# Shaping a Helical Minibinder Against a Rho-GAP Domain

The target is a Rho-GAP domain-containing protein from a bilaterian animal, possibly just one domain of it. Its site is mostly helical, with hydrophobic side chains interspersed among polar and charged ones.

Target sequence: MCENWKFPEDGIYRFDASVPASLLKLWLRQLHEPLIPYDVYPRCSKASEDVNDAICIVSNDSNLLPDDNKLVLAYVIRFLQVFAAPSTVAHTKMDANNLAMVMAPNLLRSKVIDSRTVLDQAKREMSFVRLLILHWDTSFMEDVE

Starting binder, 80 residues in three helices: SKIEKRMFRLLFKGRPDLTEEDLDKIIDYNHKVAGEEFLEYAEAMGYSEEEREKYKKYLEELKKEQKKIMKKALIELKAQ

Here is the predicted structure of the unmutated complex.
């Protein structure tokens, strides 16, 4: 179902991965507010080490994320899940940890900038996204297309 | 796609006065930056000139497609 994503036979396979990921990151940076809104961010930061809390935030039952935000987030996470597959990671050397590190700054950030806590905030942001990559069941996106 | 329409709807959130020209500029800017990032990657990985030209062509085609999707989504959003 990730048909926008193909490896060319002439060896430009990283090109296909890099281009959609880069454009997705850049589009996410154009939003007026992060995809995970500022008022939801504290919940995500607190949930960064608790799988059940993280999944609860994004679930259909929570109402914390508006529908558009939730579905686009599911699309992004499902995109990352394709590249987190063990066979792909063996080729690219980008596991779920690395994928989360690249994408988290584009998905969520604190409204309040505090230089003393910025590294800890970044770690929690990456950890939250990693939990979604590993544990959020995005199979419902197969039906949304 | 339906996801692309939602992405454009999110882009308009807080910016309801964006025009087609504004969105064109955003798409052009994003593809310029993505092309620059690819060039850095291509140099690090030793891509040939032929491989780089294939990428430039692919990026240009992708940009045209995104602009088509944007125009369609904008018409639908303005019709509400």
């Amino acid at each position: 179902m990730c048909e926008n994503w193909k490896f060319p036979e002439d060896g430009i396979y990283r090109f296909d991965a890099s281009v959609p990921a880069s454009l997705l990151k850049l589009w996410l940076r154009q939003l007026h507010e992060p995809l995970i809104p500022y008022d939801v961010y504290p919940r995500c930061s607190k949930a960064s080490e608790d799988v059940n809390d993280a999944i609860c935030i994004v679930s259909n039952d929570s109402n914390l994320l508006p529908d558009d935000n939730k579905l686009v987030l599911a699309y992004v996470i499902r995109f990352l899940q394709v590249f987190a597959a063990p066979s792909t990671v063996a080729h690219t050397k980008m596991d779920a940890n690395n994928l989360a590190m690249v994408m988290a700054p584009n998905l969520l950030r604190s409204k309040v900038i505090d230089s003393r806590t910025v590294l800890d905030q970044a770690k929690r942001e990456m950890s939250f996204v990693r939990l979604l990559i590993l544990h959020w069941d995005t199979s419902f996106m197969e039906d949304v297309e | 796609s339906k996801i692309e329409k939602r992405m454009f709807r999110l882009l308009f959130k807080g910016r309801p006065d964006l025009t087609e020209e504004d969105l064109d500029k955003i798409i052009d800017y994003n593809h310029k930056v993505a092309g620059e990032e690819f060039l850095e990657y291509a140099e690090a990985m030793g891509y040939s000139e032929e491989e780089r030209e294939k990428y430039k062509k692919y990026l240009e085609e992708l940009k045209k497609e995104q602009k088509k999707i944007m125009k369609k989504a904008l018409i639908e959003l303005k019709a509400q």

Initially, binder helix 1 lies against target W27, D68 and V72, helix 2 crosses target L23 and L26, and helix 3 reaches target F15 and V19. All structures and binding outcomes here are computed, not measured. Each round makes replacements in the template, the best binder so far.

## Round 1

Does the H31F, M70W variant bind less well than the starting template?

No, it is predicted to bind better, and becomes the template. On helix 2, F31 keeps histidine's contact with target L23, offering a less polar ring. On helix 3, W70 reaches target M1 and W27, where methionine had no stable partner. Either could help, although the binder loses contacts with target R14 and F15.

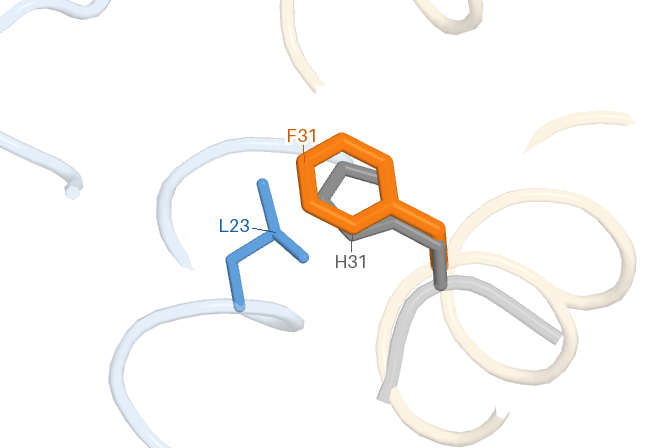
H31F beside target L23, with the old side chain gray, the new one orange and the target blue. Here and below, any dashes link polar atoms that lie close in one sampled model; only those that persist from model to model count as bonds in the text.

## Round 2

Does the binder bind better with F8L and K25A?

Yes, modelled binding improves, and both are carried forward. Neither position, on helices 1 and 2 respectively, steadily touches the target before or after. Alanine favors helices, but the contacts do not explain the gain.

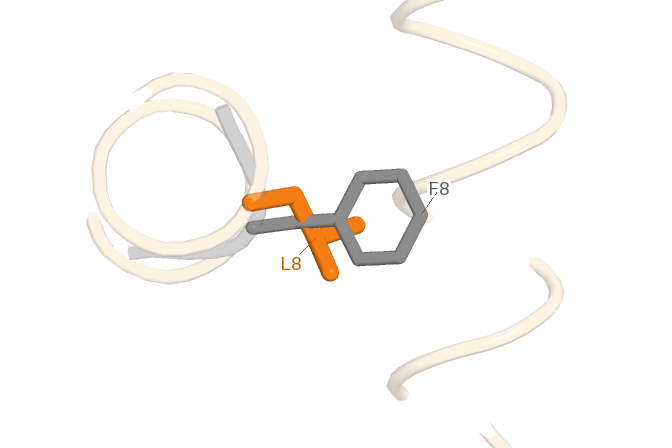
F8L, with no target residue close enough to draw.

## Round 3

Would E65K and I75K likely compromise the binder's hold?

Yes, the predicted hold weakens, so the template stays. Both helix 3 positions start without stable contacts, and K65 only grazes target E3. Binder R15 loses its hydrogen bond to the target Q30 backbone, but the cause remains unclear.

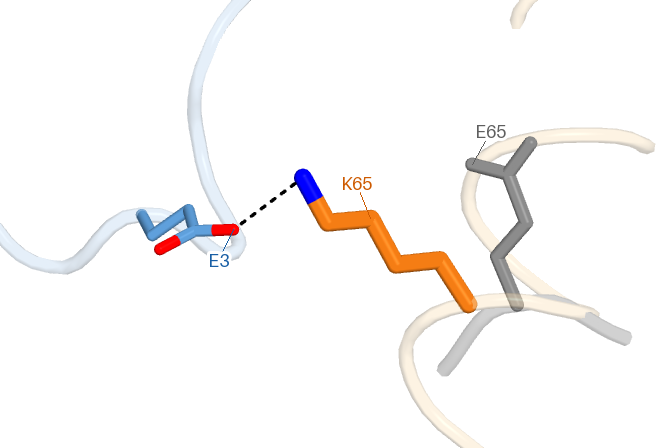
E65K near target E3.

## Round 4

What is the call on K2H, L10F, F38Y and E51V: keep, cut or indifferent?

Cut; computed binding is far worse. On helix 1, F10 leaves target W27 and reaches L31 and L35, while H2 trades a backbone hydrogen bond with target E145 for contact with V144. Y38 shifts from target F15 to V19, and V51 newly meets target Y13. A ring may fit poorly at position 10, but no replacement is isolated.

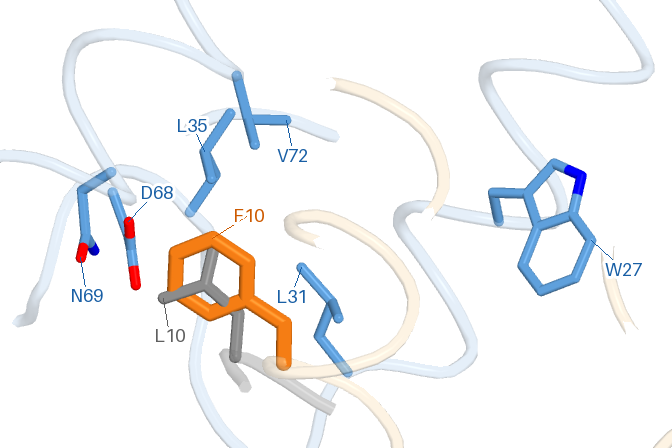
L10F among target W27, L31, L35, D68, N69 and V72.

## Round 5

What happens to binding when the binder carries M7T and K13T?

Binding is expected to deteriorate, so neither stays. Binder M7 rests against target W27 and V72; the shorter, polar threonine meets target M1 instead. Binder L10 also loses target W27 and V72. Position 13 has no steady contact either way, suggesting that thinner hydrophobic packing around position 7 is responsible.

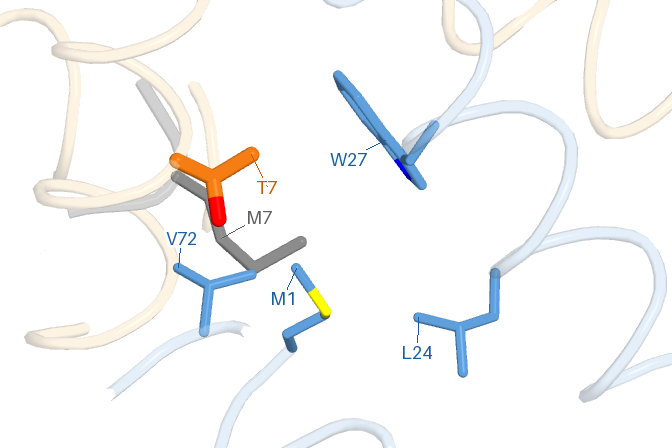
M7T with target M1, L24, W27 and V72.

## Round 6

What is the verdict on M7I, I26V and A34S: tighter, looser or the same?

About the same in the prediction, so the template stands. I7 keeps target V72 but loses W27, which binder V26, L11, L23 and I27 now touch, perhaps compensating. S34 exchanges alanine's contact with target L23 for a hydrogen bond to target S22.

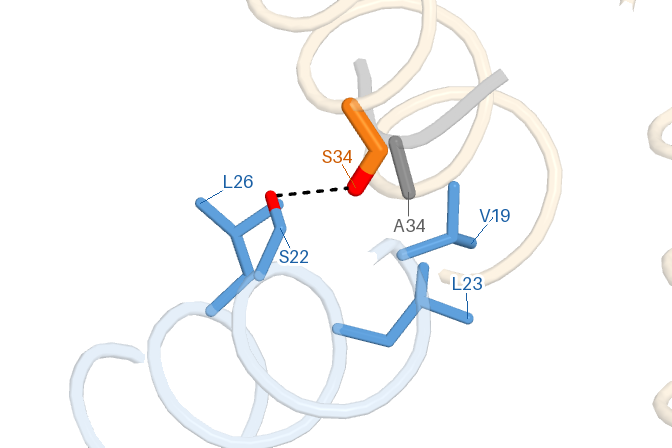
A34S with target V19, S22, L23 and L26.

## Round 7

Does the S1G, K2I, F12M, E65K variant bind less well than the template?

No, predicted binding is better, and all four are adopted. Positions 1 and 2 give up backbone hydrogen bonds to target E145, while I2 settles against target V144 and E145. Binder M7 shifts from target V72 toward L28 and L31. Positions 12 and 65 remain without stable partners. Added hydrophobic contact plausibly outweighs the lost bonds.

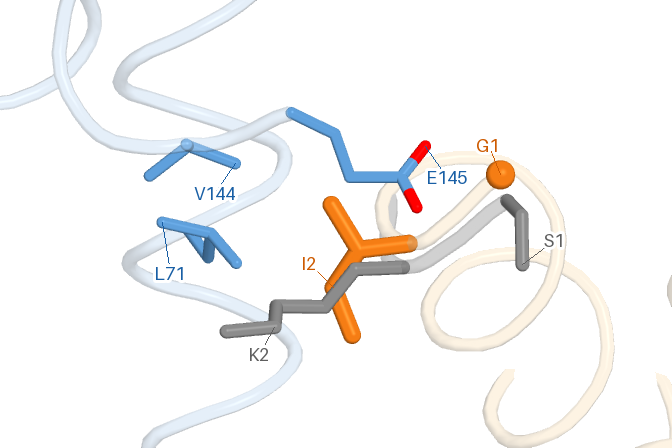
K2I and S1G near target L71, V144 and E145.

## Round 8

Does the binder bind better with E4G and A34S?

No, modelled binding is far worse, and both are dropped. G4 loses glutamate's contact with target M1, and glycine may destabilize helix 1. S34 retains target L23 and hydrogen-bonds to target S22. Since A34S was tolerated in round 6, albeit in different company, E4G is the likelier cause.

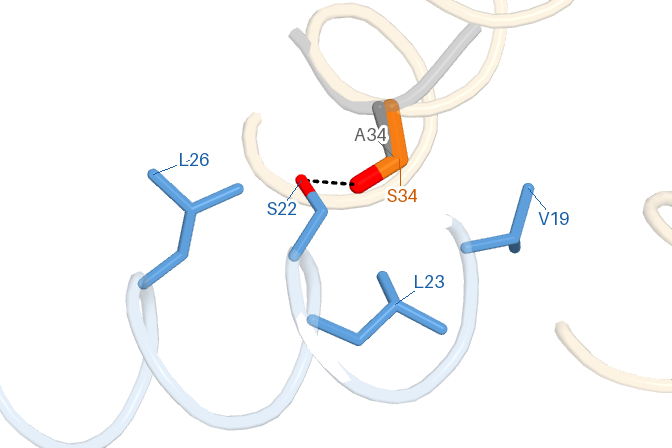
A34S beside target V19, S22, L23 and L26.

## Round 9

Would L10H, V33I, E37D and Y41E likely compromise the hold?

Yes, the computed hold weakens sharply, and none is kept. H10 hydrogen-bonds to target N69 but surrenders leucine's contacts with target D68 and V72. The shorter D37 loses the bond to target S22. Position 33 still touches target L26, and position 41 stays unengaged. A polar ring may substitute poorly for leucine, though the other replacements could contribute.

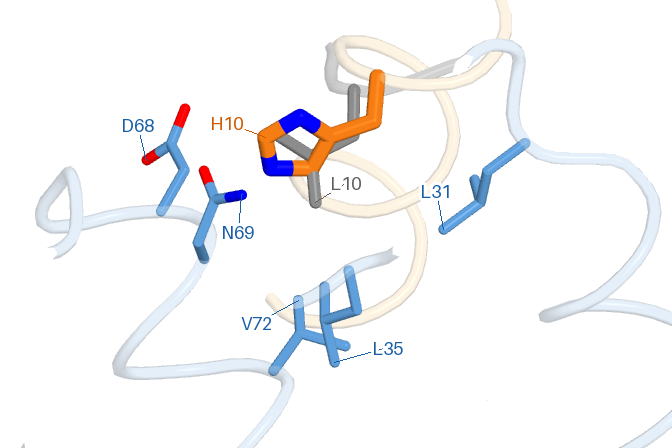
L10H among target L31, L35, D68, N69 and V72.

## Round 10

Keep, cut or indifferent: where do L10M and I27F fall?

Cut; predicted binding worsens greatly. M10 keeps leucine's partners and adds target L31 and L35, but binder M7 loses target L28 and L31. On helix 2, position 27 and binder L23 both lose target W27. Reaching farther at position 10 may disturb neighboring packing, and uncovering the target's tryptophan may also be costly.

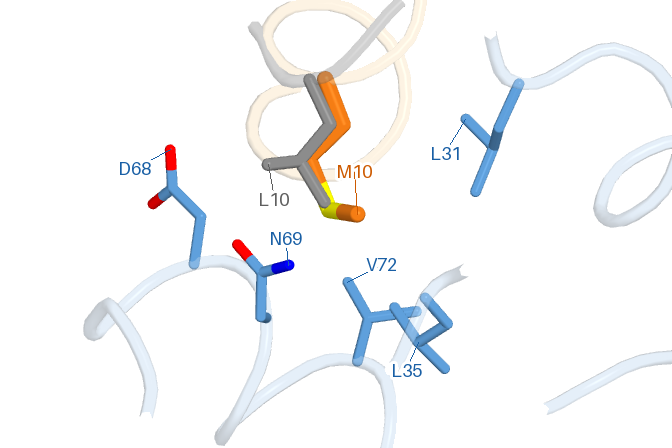
L10M among target L31, L35, D68, N69 and V72.

## Round 11

What happens to binding with W70F and A73V?

It is expected to stay level, leaving the template unchanged. The smaller F70 loses tryptophan's contacts with target M1 and W27, while position 73 has no steady partner either way. Those helix 3 contacts therefore seem dispensable here.

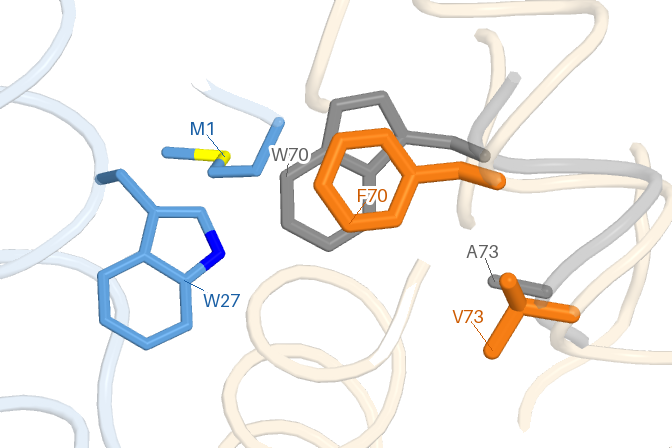
W70F and A73V with target M1 and W27.

## Round 12

Is binding tighter, looser or the same with R9Y, K13N, E51V and L62F?

Far looser, as modelled, so all are discarded. Y9 touches target D68 but cannot replace arginine's salt bridge, and N13 loses target H32. On helix 3, V51 brushes target F7, and F62 keeps target W5 while adding N4. The missing charge pair is a plausible cause, although E51V also appeared in round 4's steep decline.

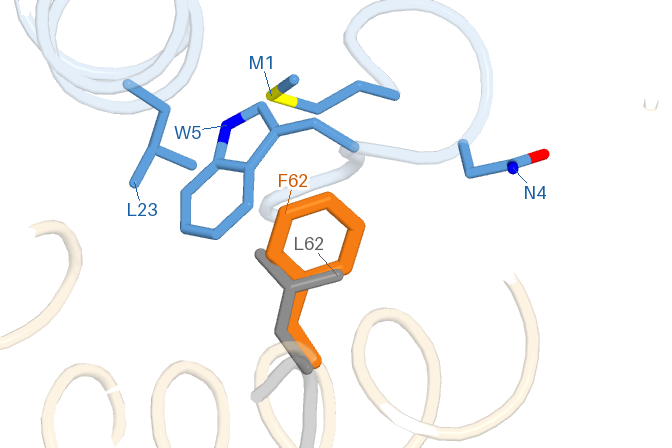
L62F with target M1, N4, W5 and L23.

## Round 13

Does the F31L, F38I variant bind less well than the template?

No, it is predicted to bind about as well, and the template stays. L31 preserves contact with target L23, suggesting that a ring is unnecessary. I38 nestles against target A17, S18 and V19, where phenylalanine only skimmed V19, without evident net benefit.

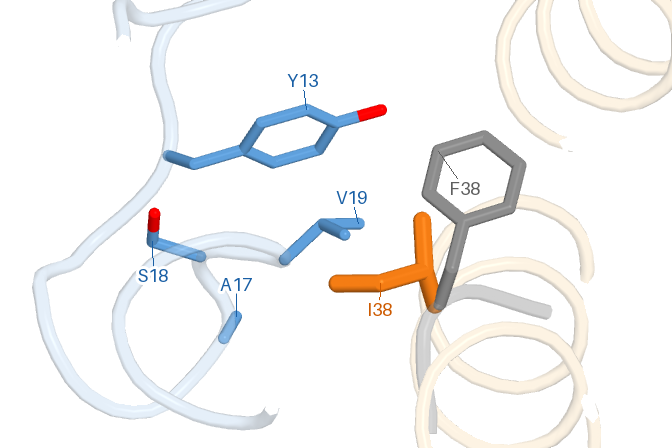
F38I with target Y13, A17, S18 and V19.

## Round 14

Does the binder bind better with E4L, V33L, W70Y and A73K?

No, computed binding is much worse, and none is retained. L4 loses target M1, and Y70 only brushes tryptophan's partners, target M1 and W27. L33 keeps target L26, while position 73 stays unengaged. Replacing binder E4 again accompanies a large decline; since leucine favors helices, glutamate may supply more than helix stability.

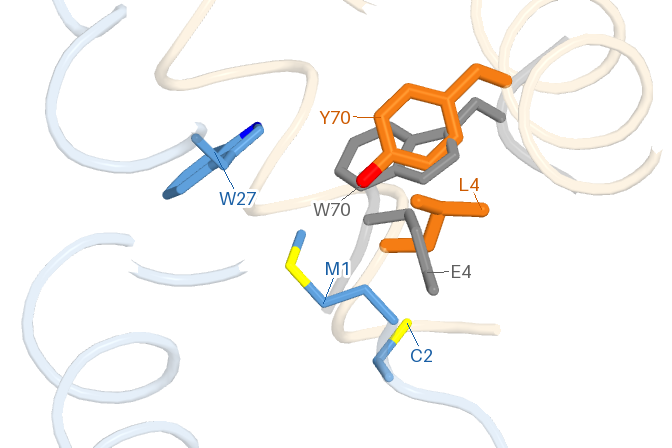
W70Y and E4L near target M1, C2 and W27.

## Round 15

Would K13Y and E37S likely compromise the hold?

Unlikely; the predicted hold is about the same, and the template remains. Y13 loses lysine's contact with target H32, and S37 loses glutamate's hydrogen bond to target S22. Neither interaction appears essential, which points toward other causes in rounds 9 and 12.

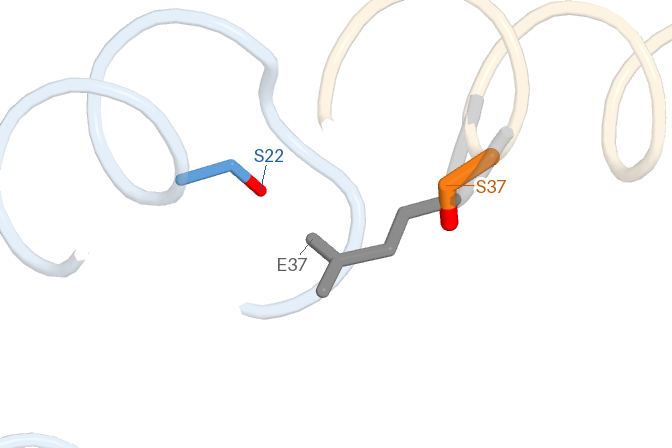
E37S near target S22.

## Round 16

What is the call on I3W, A34V and K54N: keep, cut or indifferent?

Keep; modelled binding improves, and all three enter the template. On helix 1, W3 retains target Y75 and exchanges target L71 for L24 and V72. On helix 2, V34 adds target V19 to alanine's contact with target L23. Position 54 has no stable partner before or after. Both larger side chains plausibly cover hydrophobic surface better, though their contributions cannot be separated.

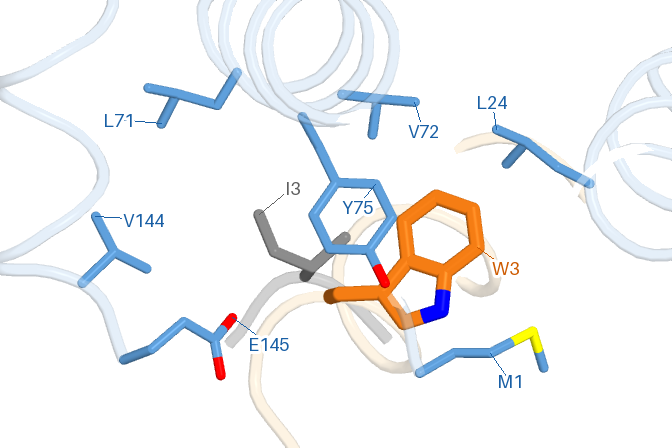
I3W with target L24, L71, V72 and Y75.

## Round 17

What happens to binding when the binder carries F31L, V33I and F38I?

It is expected to stay level, so none is adopted. L31 makes only faint contact with target L23, I33 keeps target L26, and I38 leaves target F15 to graze V19. This face of helix 2 seems tolerant of these hydrophobic exchanges.

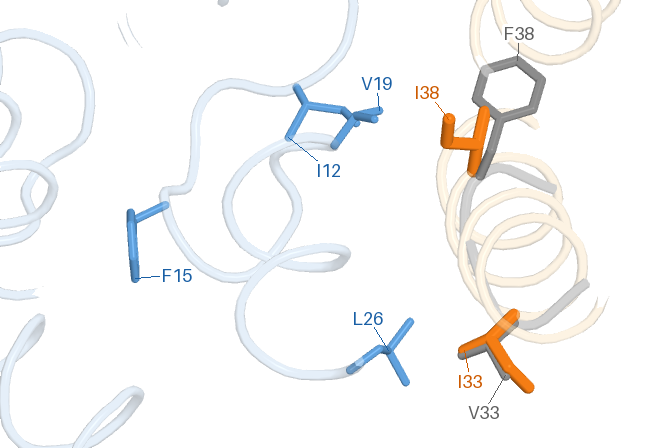
V33I and F38I with target I12, F15, V19 and L26.

## The final design and what the target wants

The best design comes from round 16. It is predicted to bind far better than the start, with a confidently modelled interface, and carries S1G, K2I, I3W, F8L, F12M, K25A, H31F, A34V, K54N, E65K and M70W.

Final sequence: GIWEKRMLRLLMKGRPDLTEEDLDAIIDYNFKVVGEEFLEYAEAMGYSEEERENYKKYLEELKKKQKKIWKKALIELKAQ

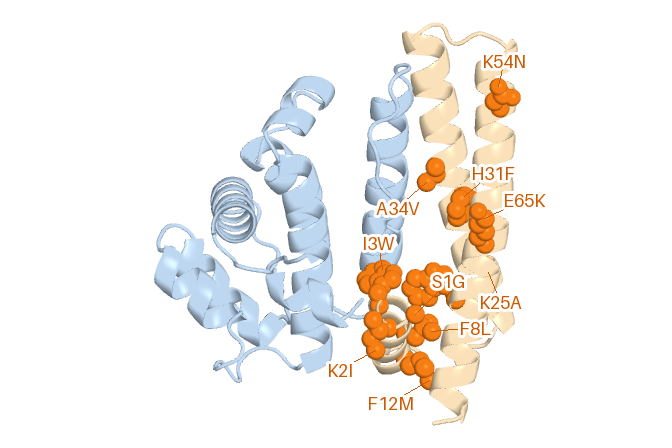
The final complex, with the target pale blue, the binder pale orange and side chains that differ from the start as orange spheres.

The predictions favor a hydrophobic face on helix 1: a large aromatic at position 3 against target L24, V72 and Y75, methionine at 7 against target W27, L28 and L31, and leucine at 10 against target D68, N69 and V72. Alongside, arginine at 9 pairs with target D68. Binder L11, L23, I26 and I27 surround target W27. On helix 2, nonpolar side chains are favored at 31, 33 and 34, covering target V19, L23 and L26, while 37 and 38 allow some variation.

Because replacements always came in groups, individual preferences remain inferences. The predictions argue against phenylalanine, histidine or methionine at 10, a small polar residue at 7, a bulky ring at 27, and removing binder E4 or R9. Extra contacts or a new hydrogen bond do not by themselves ensure better predicted binding.